Researcher: The target is a HIT family protein from Saprospirales. Its site spans helices, a strand and neighboring loops, and the binder is an antibody Fv, numbered sequentially along each chain.

Target: MASIFTRIINRDLPGYIVAENDQFIAFLDVRPMVEGHTLCVPKREVDYYYDLSDEELTGLTLFTKRVAAGLQRAVECKRVANGVLGLEVPHVHVHLVPVSSEGDFRFGKTVSVSEDRMEELRDRIAAAITLD

Starting Fv: VH: DVQLQESGPSLVKPSQTLSLTCSVTGDTSKFFKWSWIRKFPGNRLEYMGYVFLSGTTYYNPSLKSRISITRDTSKNQYYLDLNSVTTEDTATYYCANGAGSYWGQGTLVTVSA VL: DIVLTQSPATLSVTPGNSVSLSCRASQSVKSLLHWYQQKSHESPRLLIKFATKLQSGIPSRFSGSGSGTDFTLSINSVETEDFGMYFCQQMFNQPKTFGGGTKLEIK

Modeller: Every verdict on binding, like every structure, comes from computation rather than measurement. Binder residues carry VH or VL; the rest are the target's.

Researcher: What happens with VH F32E in CDR-H1 and VL L32Y in CDR-L1?

Modeller: This mutant is strongly disfavored by the calculation. In the parent sequence, the best design so far, VH F32 rests against A19, E20 and L131, and VL L32 against A128. The mutant cannot be placed reliably. A carboxylate near E20 might be repelled, or tyrosine might crowd A128.

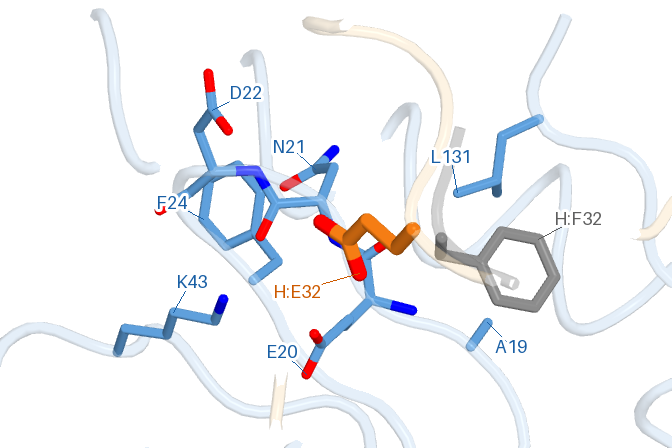
VH F32E overlaid on the parent pose near A19, E20 and L131, with the old side chain gray, the new orange and target residues blue. The close-ups each come from a single predicted structure, whose polar contacts are dashed; only those that persist from model to model count as bonds in the text.

Researcher: And VH K30R, in CDR-H1?

Modeller: It is expected to enhance affinity, and joins the parent sequence. Arginine lies against D132 as lysine does, keeping a positive charge beside the acid. Elsewhere, VL N93 and the backbone of VL F92 gain hydrogen bonds to R124. These may help, though the local contact doesn't explain the gain.

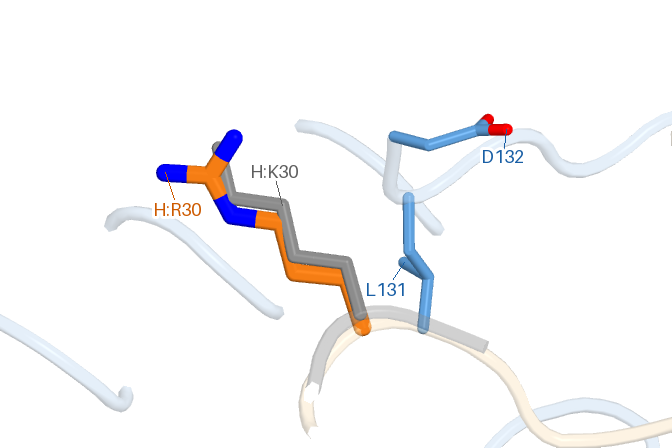
VH K30R beside target L131 and D132.

Researcher: What about VH T56S in CDR-H2 with VL F50M in CDR-L2?

Modeller: The pair is expected to reduce affinity sharply. VH position 56 trades a glancing contact with R122 for one with I17. VL M50 keeps the ring's contacts with R73 and A128 but loses T130, and VH R30 leaves D132. A flexible methionine may cover this patch less well than a flat ring, but neither edit is isolated.

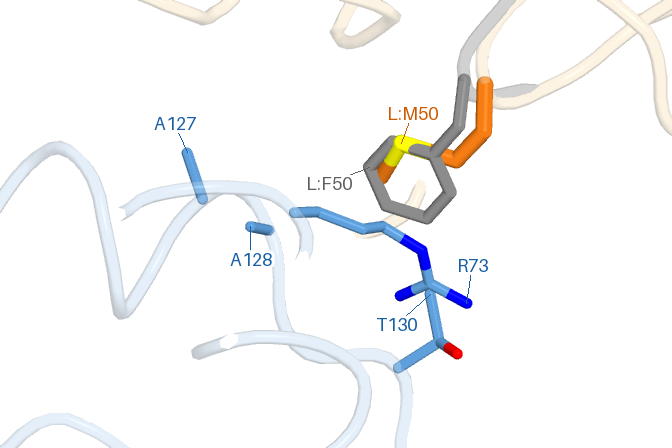
VL F50M among target R73, A127, A128 and T130.

Researcher: How do VH L53V in CDR-H2 and VL F92L in CDR-L3 fare?

Modeller: The calculation heavily disfavors them. In the parent sequence, VH L53 meets E20, while VL F92 lies against R124 and hydrogen-bonds to it through the backbone. The mutant's placement is uncertain, so losing an aromatic face against arginine is only a possible cause.

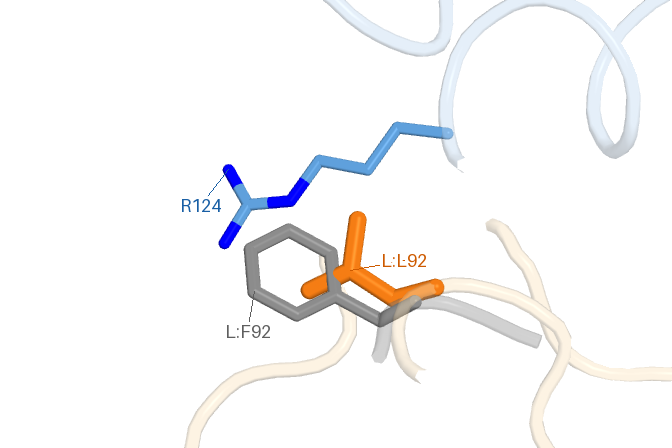
VL F92L beside target R124.

Researcher: What of VH R30G with VL K30L, in each chain's first CDR?

Modeller: Together they are favored, and both carry forward. VH G30 gives up arginine's contact with D132 and only grazes N21 and L131. VL L30 replaces a salt bridge to E76 with simple packing. Glycine might let its loop settle differently, but these contacts don't account for the improvement.

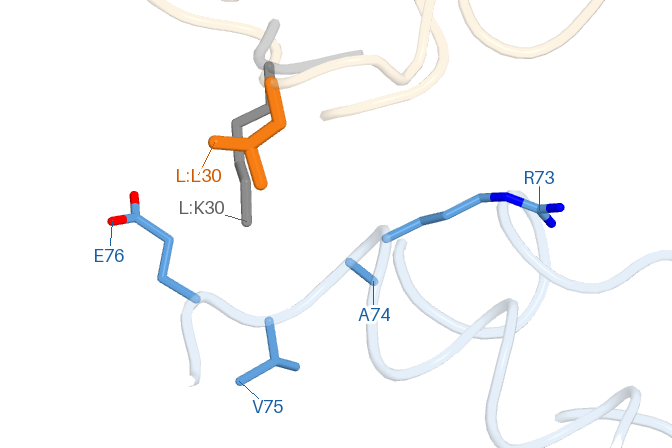
VL K30L near target R73, A74 and E76.

Researcher: And VH L53I with VL L30K?

Modeller: Predicted affinity is essentially unchanged, so the parent sequence stays. VH I53 meets E20 as leucine does, and VL K30 restores the E76 salt bridge. VH K33 gains a hydrogen bond to the A126 backbone, and VH S54 gains one to E20 while leaving R11. The new polar contacts may only repay the cost of shedding water.

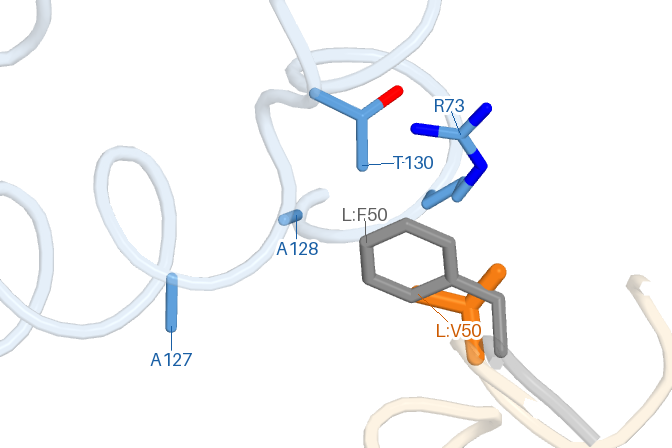
VL F50V near target R73, A127, A128 and T130.

Researcher: Taking things in sequence, VL F50V comes just before that pair, on the same parent sequence. How does it fare?

Modeller: A large reduction in affinity is expected, and the edit is dropped. VL F50 spans R73, A128 and T130, whereas the valine mutant has no dependable placement. A short, branched side chain probably cannot bridge that surface, consistent with the methionine mutant.

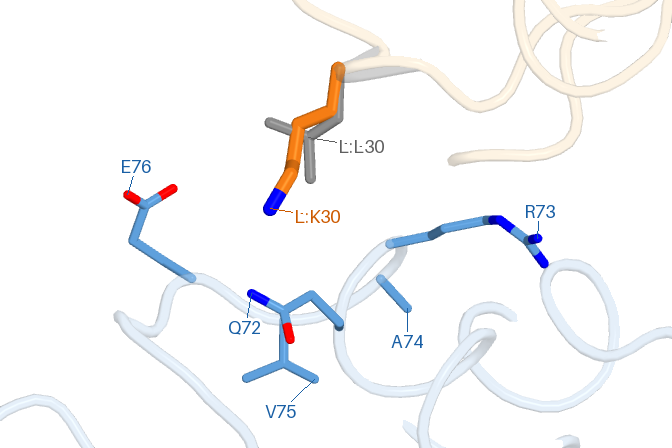
VL L30K, from the pairing with VH L53I, near target R73, A74 and E76.

Researcher: What do VH F32H and VH K33Y, neighbors in CDR-H1, do?

Modeller: They are expected to enhance affinity, and both enter the parent sequence. VH H32 keeps contact with A19 and L131, loses V18, and adds a hydrogen bond to the I129 backbone, which phenylalanine's ring cannot make. VH Y33, like lysine, only skims A126 and A127, while VL L32 gains contact with R73. Either edit could be responsible.

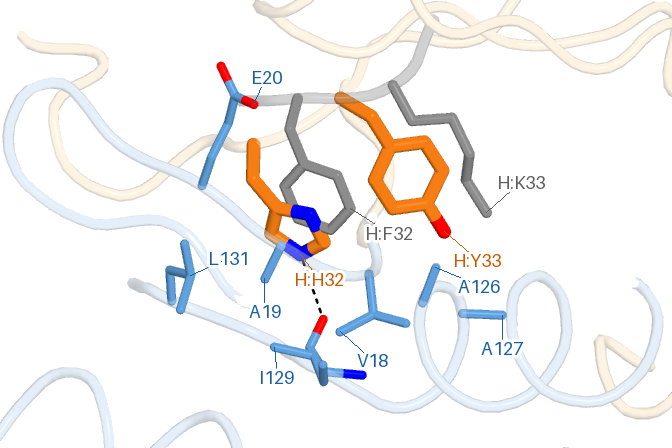
VH F32H and VH K33Y with target A19, A126, A127, I129 and L131.

Researcher: How about VL M91W, in CDR-L3?

Modeller: It is strongly disfavored. VL M91 sits against A127 on a target helix, and the mutant yields no trustworthy arrangement. The rigid indole may be too bulky for a space that methionine fits.

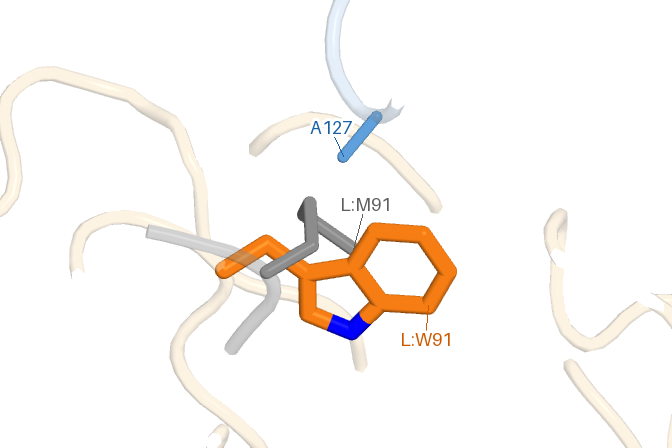
VL M91W beside target A127.

Researcher: And VH L53K?

Modeller: The calculation is indifferent, and leucine stays. Both side chains merely brush E20, so the added positive charge finds no salt bridge. VH F52 also loses contact with V18, at no evident cost.

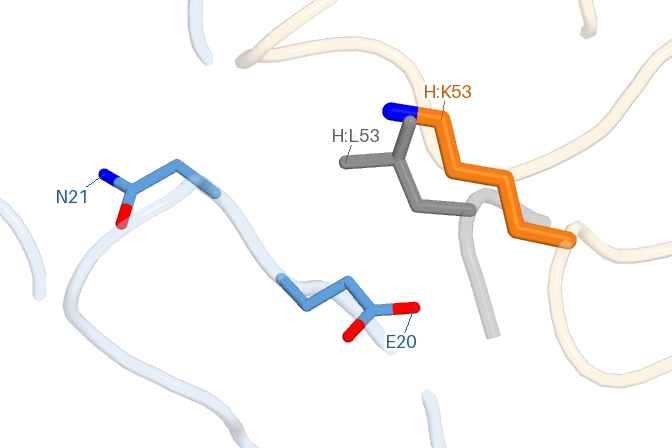
VH L53K near target E20 and N21.

Researcher: What happens when VL L30K accompanies VL M91L?

Modeller: That mutant is expected to reduce affinity. VL K30 forms the E76 salt bridge and a hydrogen bond to the R73 backbone, and VL L91 still meets A127. VH H32 and VH Y33 gain packing with A126, and VH Y50 with D123, so the contacts don't explain the loss. Since VL L30K appears in an earlier neutral pair, leucine's branched shape at VL position 91 is a plausible but unproven cause.

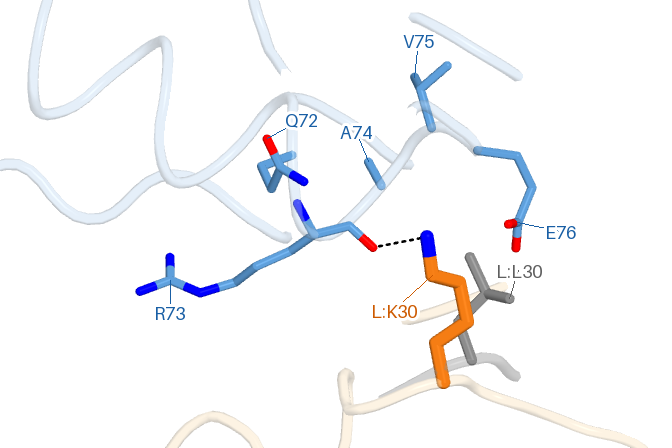
VL L30K alongside target R73, A74 and E76.

Researcher: What about VH S54Q in CDR-H2 with VL F92P?

Modeller: The calculation disfavors this by a wide margin. VH Q54 keeps serine's contact with R11 and adds I17. VL P92 still touches R124, but its backbone hydrogen bond disappears, as do the VL N93 bond to R124 and the VL L30 contact with E76. Proline's constrained backbone may distort CDR-L3, though glutamine could contribute.

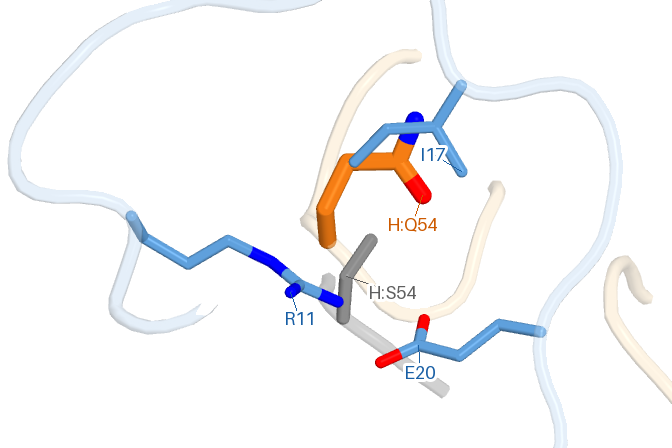
VH S54Q among target R11, I17 and E20.

Researcher: And the reversions VH H32F and VL L30K?

Modeller: Expected affinity holds about level, and the parent sequence stands. VH F32 exchanges the I129 hydrogen bond for contact with V18, which VH F52 loses, and VL K30 regains its E76 salt bridge. This cautions against crediting histidine alone for the earlier gain.

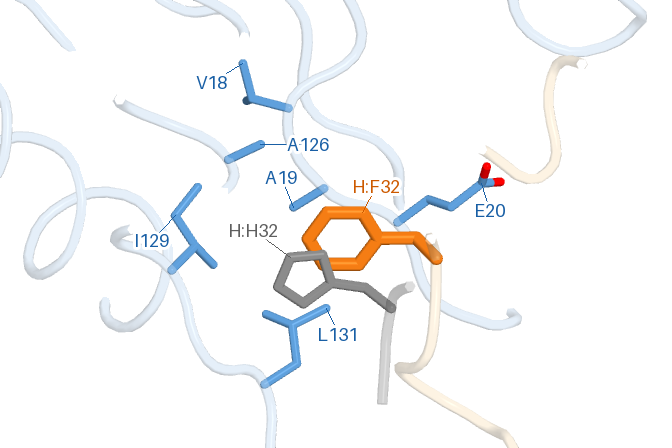
VH H32F near target V18, A19, I129 and L131.

Researcher: How does VH L53H with VL L30F compare?

Modeller: It is disfavored. VH H53 stays at the fringe of E20, like leucine. VL F30 makes only faint contact with E76, where leucine packs, and VL L32 loses R73. The larger ring may unsettle CDR-L1, but the two edits are not separated.

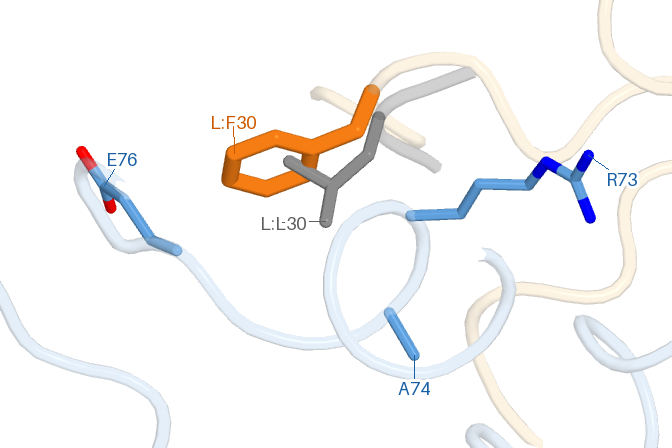
VL L30F beside target R73, A74 and E76.

Researcher: Which design is best overall?

Modeller: The one carrying VH K30G, VH F32H, VH K33Y and VL K30L, which is expected to enhance affinity greatly over the start: VH: DVQLQESGPSLVKPSQTLSLTCSVTGDTSGFHYWSWIRKFPGNRLEYMGYVFLSGTTYYNPSLKSRISITRDTSKNQYYLDLNSVTTEDTATYYCANGAGSYWGQGTLVTVSA VL: DIVLTQSPATLSVTPGNSVSLSCRASQSVLSLLHWYQQKSHESPRLLIKFATKLQSGIPSRFSGSGSGTDFTLSINSVETEDFGMYFCQQMFNQPKTFGGGTKLEIK

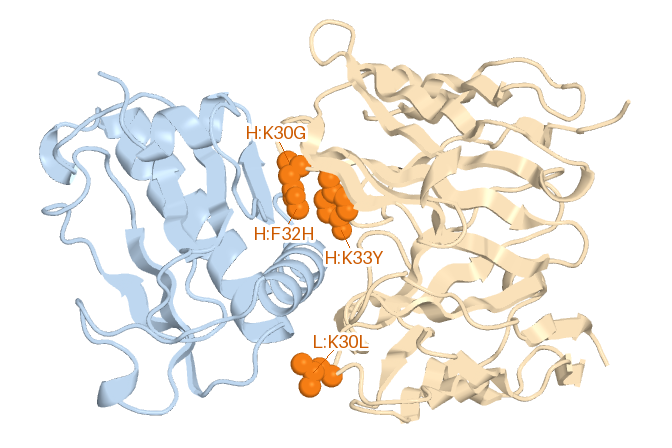
The whole final complex, with the target pale blue, the binder pale orange and side chains that differ from the start as orange spheres.

Researcher: What does this target want from a binder?

Modeller: The predictions favor close packing along its helices: an aromatic VL F50 across R73, A128 and neighboring T130, a flexible VL M91 against A127, and an aliphatic VL L32 among R73, A74, R124 and A128. Hydrogen bonds complement this, from the VL F92 backbone and VL N93 to R124, and from VH Y50 to D123.

Toward the strand, VH F52 covers I17 and V18, and a ring at VH position 32, histidine or phenylalanine, suits A19 and L131. In the final model, VH G30 bonds backbone to backbone with D132, which VH F31 also contacts. VH position 53 appears to tolerate leucine, isoleucine or lysine, and VL position 30 leucine or lysine.

The predictions argue most directly against valine at VL position 50 and tryptophan at VL position 91. Paired edits also caution against an acid at VH position 32 and against replacing VL F92. An extra salt bridge or hydrogen bond does not reliably improve predicted affinity.